The target is 8-oxo-dGTP diphosphatase from Actinomycetes.

Target sequence: MPFEPFRAAVAVHGILRDGERTLLMRRADTTHRDGQLALPAGHLDGGEDAVAGLVRELREELGIAADPGACRLRVLVHTAPEHAEDFEYLHLFFDVGGWLGTPRIAEPHKCTELLWADTRTPPPDLVDYVGAALAAAERGETFARHGWPPAQH

Starting binder: MPREIFDLSDEQVERLRDRLREQVEDGEISPQNYKILFGVLTGEGLSEEEREEYESRYPRDALLDVAEAVLEAR

Modelled complex:
Amino acid sequence: MPFEPFRAAVAVHGILRDGERTLLMRRADTTHRDGQLALPAGHLDGGEDAVAGLVRELREELGIAADPGACRLRVLVHTAPEHAEDFEYLHLFFDVGGWLGTPRIAEPHKCTELLWADTRTPPPDLVDYVGAALAAAERGETFARHGWPPAQH
Amino acid sequence: MPREIFDLSDEQVERLRDRLREQVEDGEISPQNYKILFGVLTGEGLSEEEREEYESRYPRDALLDVAEAVLEAR
């Protein structure tokens, strides 16, 4: 019998810093997480590696040219599906060590605001798994689980 | 004559120079980011080897989008 692998969705997120502040984007997606703050992010399209996907998303969303050689994976967050029919997600969070250009809203139908925030005191409307990732990063952790039932003993 | 990788006119080069210098003065970009961005787009201020290295480092479409955004700013 051929092996049928489990499938999960993969999203890539960029952590862009200016001093102690991290760049956040206010979502305008009325379907999910509408009006919440998140990192610049998007799904992998397949046929691209994770850094290439991240750099593509940063161009599309912010109009910047990120240096792929300066992207370093910081945290992986494995999220449970929100609804029974949804995929599990692997969220890859990269430090983006350098870029050219000035971040701007390049997709105004998806984003209404850019905000440089100190995420050690996170804004209350930060997307929950983004908050979990940034908190894990502050603790020096490279993996986090989010939305899974507590382990039973 | 400098190689024009991004096919910018002389007028576009001068506008790019002026706008990027303003961005440095305003603190939007660093002087090093100015040097790299202007040098890659125009060939000025970088050796051929430096330009080739920096140009290969960044996605070309992203560099073009940055240039367009700067040229459209007032």

Every structure and binding outcome here is a computational prediction, not a measurement.

## Binder positions 59 and 62

The first mutant has aspartate in place of Pro59, which touches the target's Val55, and glutamate in place of Ala62, which touches its Arg59 and Ala65. Does the pair enhance affinity, reduce it or leave it alone?

It sharply reduces predicted affinity, and no reliable binding pose emerges. Either charged newcomer could be disrupting a close fit. The starting binder remains the working design.

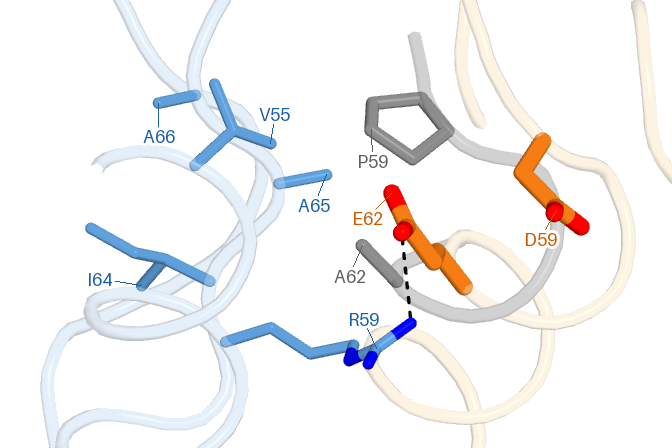
Asp59 and Glu62 near the target's Val55, Arg59 and Ala65, with old side chains gray, new ones orange and target residues blue. These views use one predicted model apiece and draw its polar contacts as dashes; only those that persist from model to model count as bonds in the text.

## Binder position 61

Asp61 forms a salt bridge with the target's Arg59. How does affinity change with histidine in its place?

Predicted affinity falls steeply. Histidine still touches the arginine, but without the salt bridge. The lost charge may contribute, or the ring may sit awkwardly here.

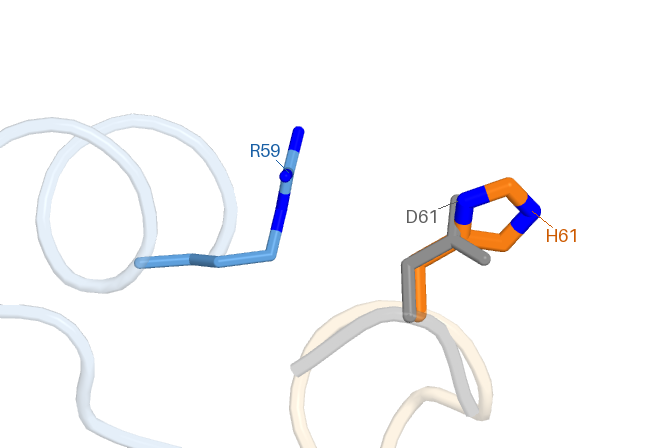
Histidine replacing Asp61 beside the target's Arg59.

## Binder position 65

Asp65, a helical turn along, also pairs with the target's Arg59. Does arginine in place of Asp65 hurt binding?

Yes, predicted binding suffers badly, and the binder's placement becomes uncertain. Like charges now take the place of an attractive pair, so repulsion is a likely cause.

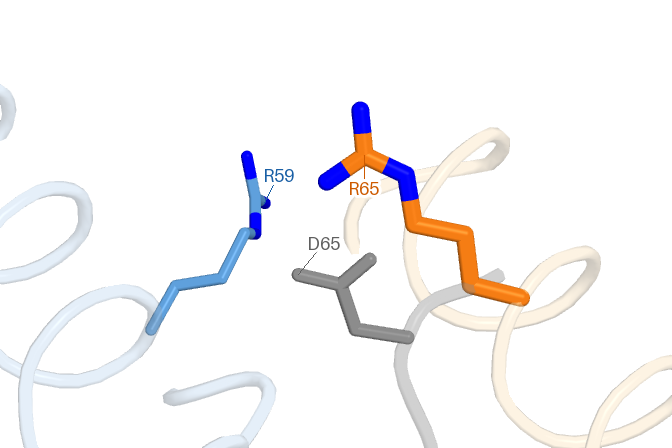
Arginine replacing Asp65 near the target's Arg59.

## Binder positions 61 and 62

This mutant puts serine in place of Asp61, a partner of the target's Arg59, and methionine in place of Ala62, which meets that arginine and the target's Ala65. Should we expect a boost?

No, expect a large decline, with no dependable pose. Serine drops a charge and methionine may crowd the surface, but their effects can't be separated.

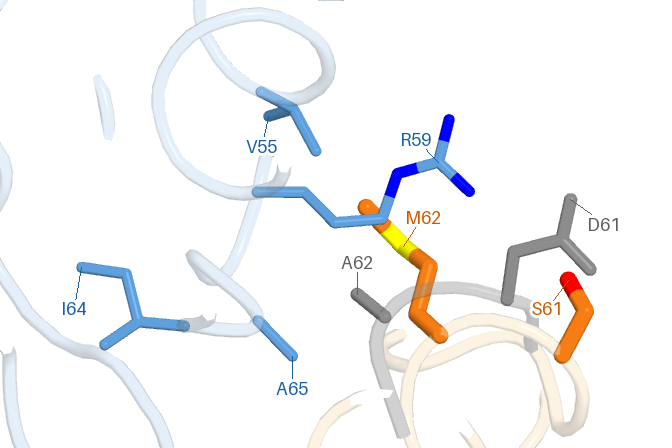
Ser61 and Met62 near the target's Arg59, Ile64 and Ala65.

## Binder positions 58 and 66

Tyr58 lies in a loop against the target's Ala65, Ala66, Asp67 and Leu100, while Val66 touches the target's Ile64 and Gly101. Are methionine in place of Tyr58 and glutamine in place of Val66 helpful, harmful or neutral?

Together they are predicted to be very harmful, and the pose is unresolved. Losing a broad ring could be responsible, as could bringing a polar group to a nonpolar contact.

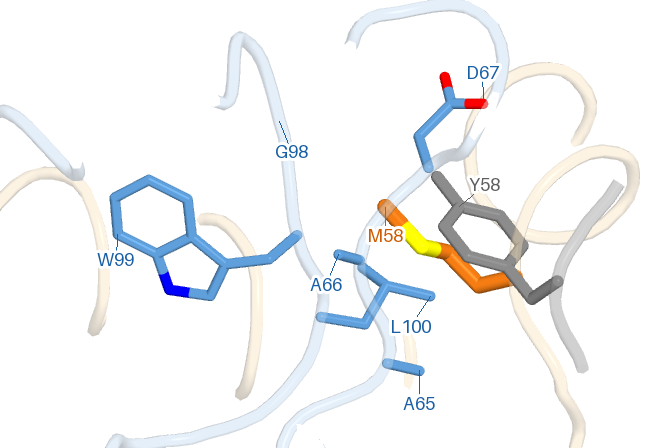
Methionine replacing Tyr58 by the target's Ala65, Ala66, Asp67 and Leu100.

## Binder positions 33 and 63

Asn33 hydrogen-bonds to the backbone of the target's Trp99 and touches its Leu100. Leu63 just grazes the target's Ala65 and Leu100. What happens to affinity with phenylalanine in place of each?

Predicted affinity plunges, and no convincing complex forms. Phenylalanine's side chain can't make asparagine's hydrogen bond, and either ring may be too bulky.

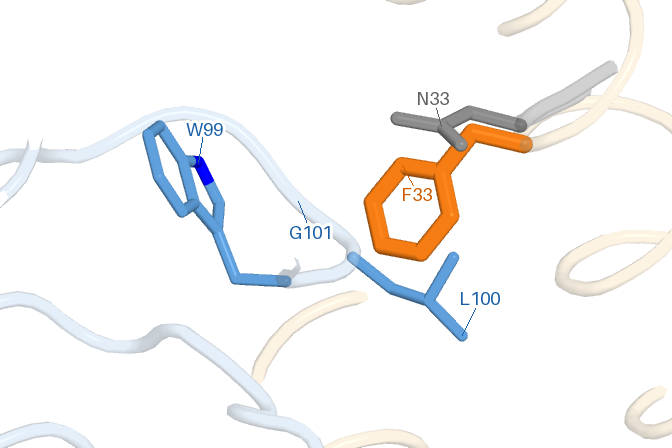
Phenylalanine replacing Asn33, laid onto the earlier design's pose, near the target's Trp99, Leu100 and Gly101.

## Binder position 37

Leu37, on the second helix, rests against the target's Leu100. Does phenylalanine in its place weaken binding?

Yes, the prediction is much weaker, with no trustworthy pose. Both side chains are hydrophobic, so the trouble is probably size or shape.

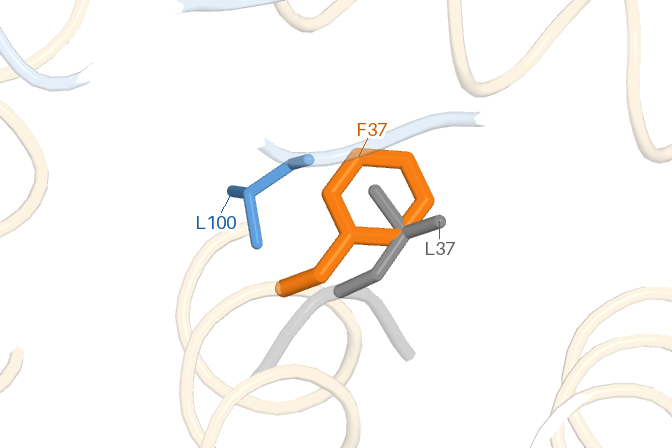
Phenylalanine replacing Leu37 next to the target's Leu100.

## Binder position 33

Is a boost likely from valine in place of Asn33, the residue that bonds to the target's Trp99 backbone and touches its Leu100?

No, a steep decline is predicted, and the binder finds no clear seat. Valine is close to asparagine in size, which suggests that the missing polar amide matters.

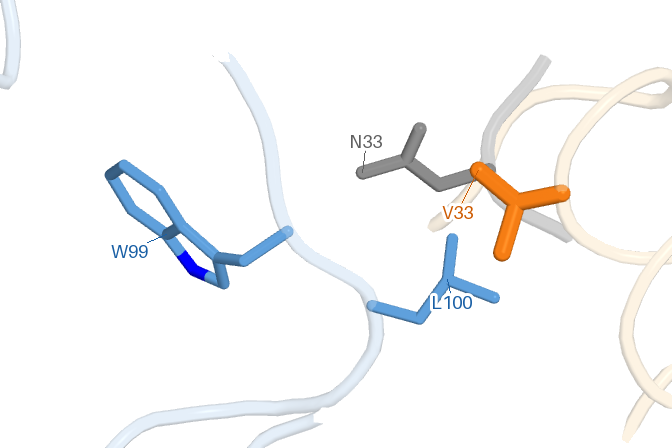
Valine replacing Asn33 beside the target's Trp99 and Leu100.

## Binder position 58

Tyr58 spans the target's Ala65 to Asp67 and reaches its Leu100. Does alanine in its place strengthen binding, weaken it or do neither?

It greatly weakens predicted binding, leaving the pose in doubt. A methyl group presumably can't cover the surface that the ring does.

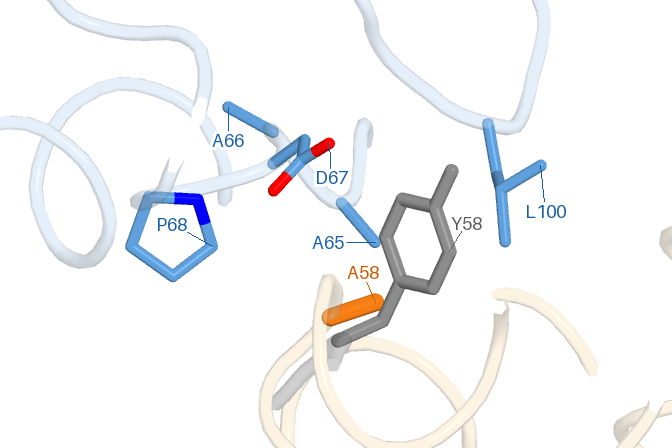
Alanine replacing Tyr58 near the target's Ala65, Ala66, Asp67 and Leu100.

## Back to binder position 33

How does affinity respond to alanine in place of Asn33, at the contact with the target's Trp99 and Leu100?

Predicted affinity drops a long way. Alanine makes no hydrogen bond and only brushes Leu100. The binder's Val66 picks up a contact with that leucine, while its Arg57 leaves the target's Asp67. Since even a small replacement fares poorly, the hydrogen bond looks important.

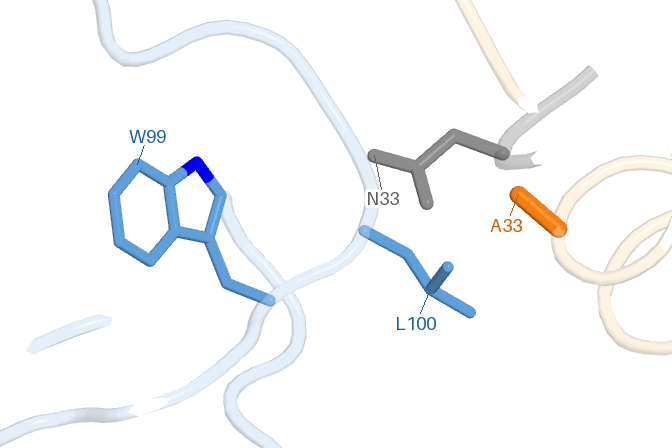
Alanine replacing Asn33 by the target's Trp99 and Leu100.

## Binder position 62

Ala62 nestles against the target's Arg59 and Ala65. Does phenylalanine in its place damage binding?

Yes, the predicted damage is severe, and no reliable pose remains. Glutamate and methionine here also belonged to much poorer mutants, so space is probably tight.

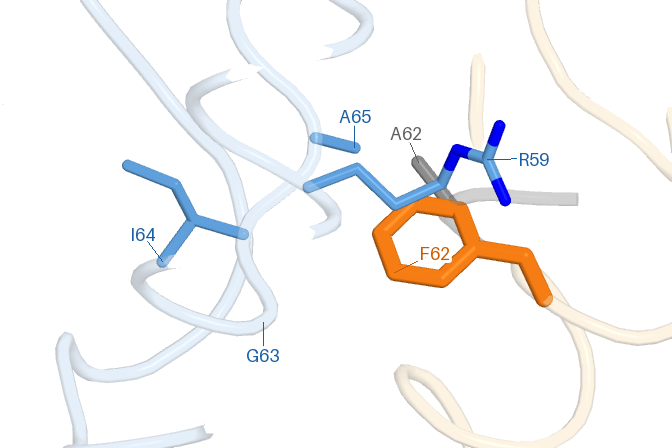
Phenylalanine replacing Ala62 among the target's Arg59, Gly63, Ile64 and Ala65.

## Binder position 66

Val66, on the last helix, meets the target's Ile64 and Gly101. Should we expect tighter binding with isoleucine in its place?

Yes, a boost is predicted. Isoleucine keeps those contacts and extends to the target's Ala65 and Leu100. Elsewhere, the binder's Gln23 hydrogen-bonds to the target's Thr102, its Glu28 touches that threonine, and its Pro59 reaches the target's Ala65. The extra carbon plausibly fills spare room while preserving valine's branched, nonpolar character. This mutant becomes the working design.

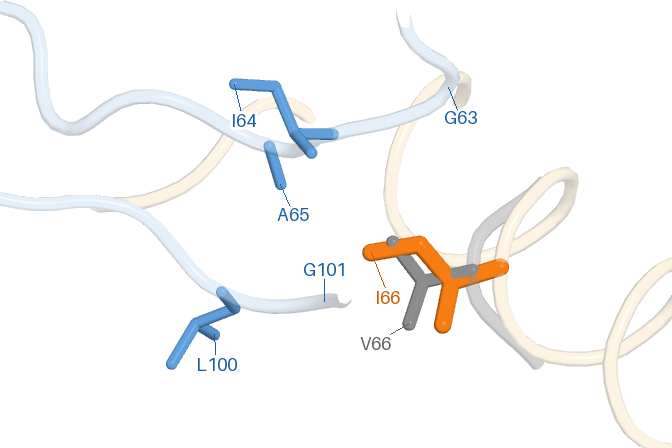
Isoleucine replacing Val66 near the target's Ile64, Ala65, Leu100 and Gly101.

## Binder positions 33 and 61

Next come methionine in place of Asn33, which bonds to the target's Trp99 backbone, and glutamine in place of Asp61, which pairs with its Arg59. Is the combination a gain, a loss or neutral?

It is a heavy predicted loss, with no settled pose. Earlier results make position 33 the likelier cause, though this mutant doesn't isolate it.

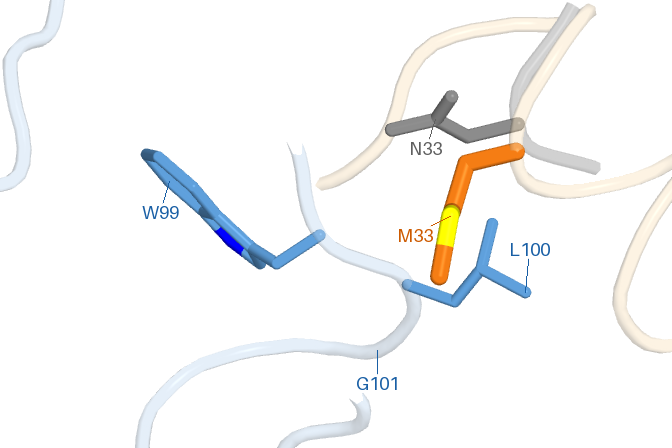
Methionine replacing Asn33, laid onto the earlier design's pose, near the target's Trp99, Leu100 and Gly101.

## Binder position 63

Leu63 makes only glancing contact with the target's Ala65 and Leu100. Which way does affinity move with tryptophan in its place?

Predicted affinity falls far, and the arrangement of the complex becomes unclear. A light contact needn't mean free space: the large ring may crowd the target or the binder's own core.

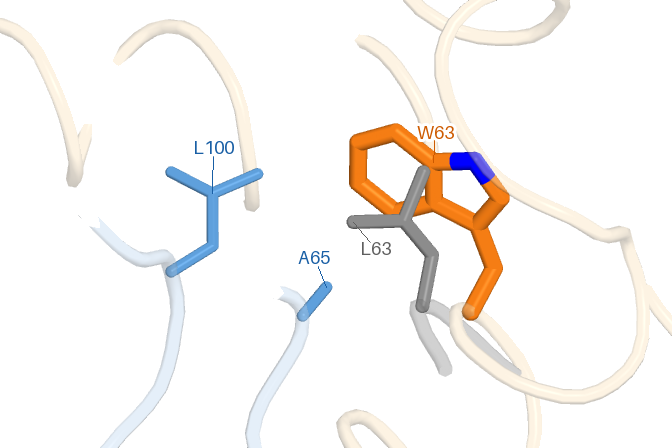
Tryptophan replacing Leu63 near the target's Ala65 and Leu100.

## Binder position 28

Glu28 sits in a loop, touching the target's Thr102. Does asparagine in its place hurt binding?

No, predicted binding is essentially unchanged. Asparagine touches the same threonine, so the negative charge seems dispensable. The working design keeps glutamate.

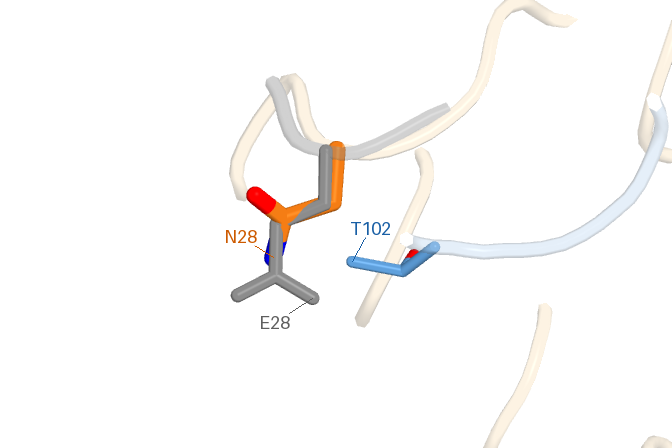
Asparagine replacing Glu28 beside the target's Thr102.

## Binder positions 29 and 61

This mutant has methionine in place of Ile29, which skims the target's Gly101 and Thr102, and glutamine in place of Asp61, salt-bridged to the target's Arg59. Can we expect a boost?

Yes, binding is predicted to improve. Met29 settles against Gly101, and Gln61 touches the arginine without a salt bridge. The binder's Asn33 adds a hydrogen bond to the Gly101 backbone, its Tyr58 reaches the target's Trp99, and its Glu28 trades packing against Thr102 for a backbone hydrogen bond. Meanwhile, the binder's Ile66 loses touch with the target's Ala65 and Leu100.

Flexible methionine may fit this target loop better, but neither swap can take the credit alone. The salt bridge at position 61 is evidently not essential in this setting. Both swaps join the working design.

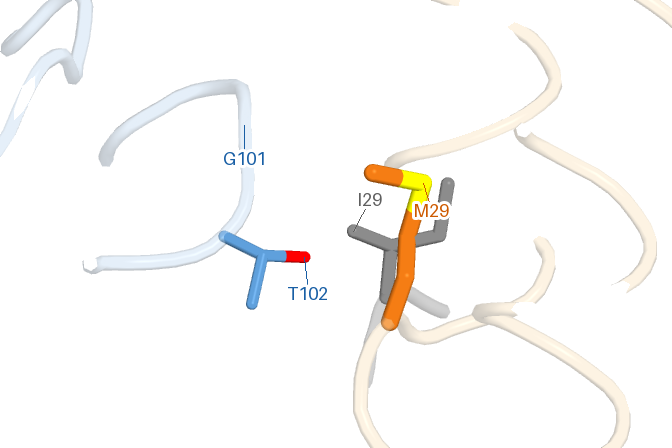
Methionine replacing Ile29 by the target's Gly101 and Thr102.

## Binder position 59

Pro59 now touches the target's Val55 and Ala65. Does aspartate in its place raise affinity, lower it or leave it level?

It lowers predicted affinity. Asp59 forms a salt bridge with the target's Arg59 but gives up proline's contacts. The binder's Arg57 also gains a salt bridge, to the target's Asp67, and its Ile66 touches the target's Leu100 and Gly101. However, the binder's Met29 and Asn33 lose their links to Gly101, and its Tyr58 leaves the target's Trp99. Proline's nonpolar ring and stiffening of the loop seem worth more than the new charge pairs, so it stays.

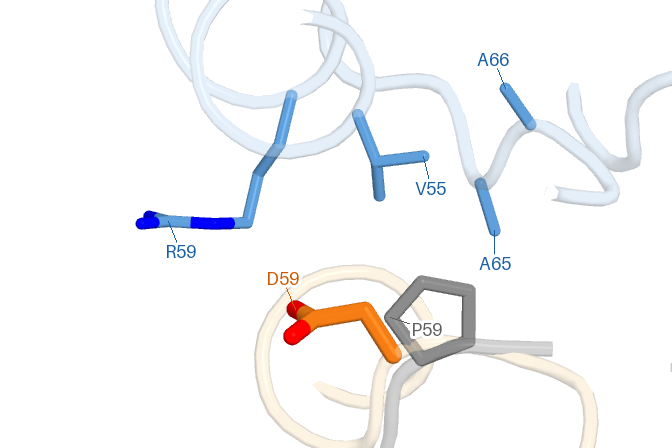
Aspartate replacing Pro59 near the target's Val55, Arg59 and Ala65.

## What the target wants

The best design carries Met29, Gln61 and Ile66. It is predicted to bind far better than the starting binder, with a confidently modelled interface.

Final binder: MPREIFDLSDEQVERLRDRLREQVEDGEMSPQNYKILFGVLTGEGLSEEEREEYESRYPRQALLDIAEAVLEAR

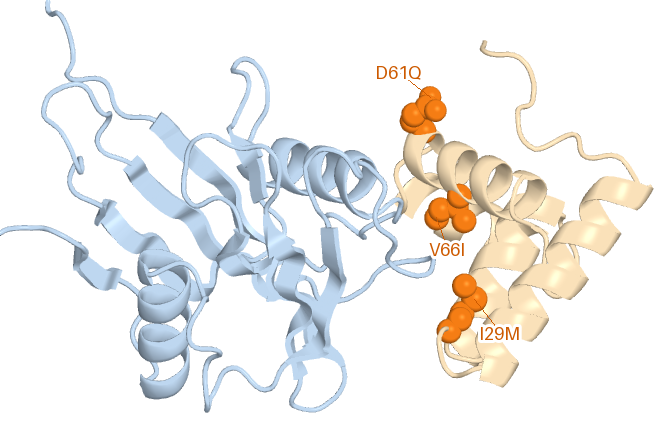
The final complex, with the target pale blue, the binder pale orange and the changed side chains as orange spheres.

Around the target's loop from Trp99 to Thr102, the predictions favor hydrogen bonding from the binder's Asn33, with Gln23 and the Glu28 backbone also contributing contacts. The binder's Ile36 and Leu37 supply aliphatic packing against the target's Leu100, and its Tyr58 lays a broad ring between there and the target's Ala65 to Asp67.

Near the target's Arg59 and Ile64, they favor a binder with proline at 59, tiny alanine at 62, a negative charge at 65 and isoleucine at 66. Glutamine at 61 and methionine at 29 are favored as a pair.

They argue against nonpolar replacements for the binder's Asn33, shrinking its Tyr58, aromatic bulk at 37, 62 or 63, histidine at 61, a positive charge at 65, and trading Pro59 for a salt bridge.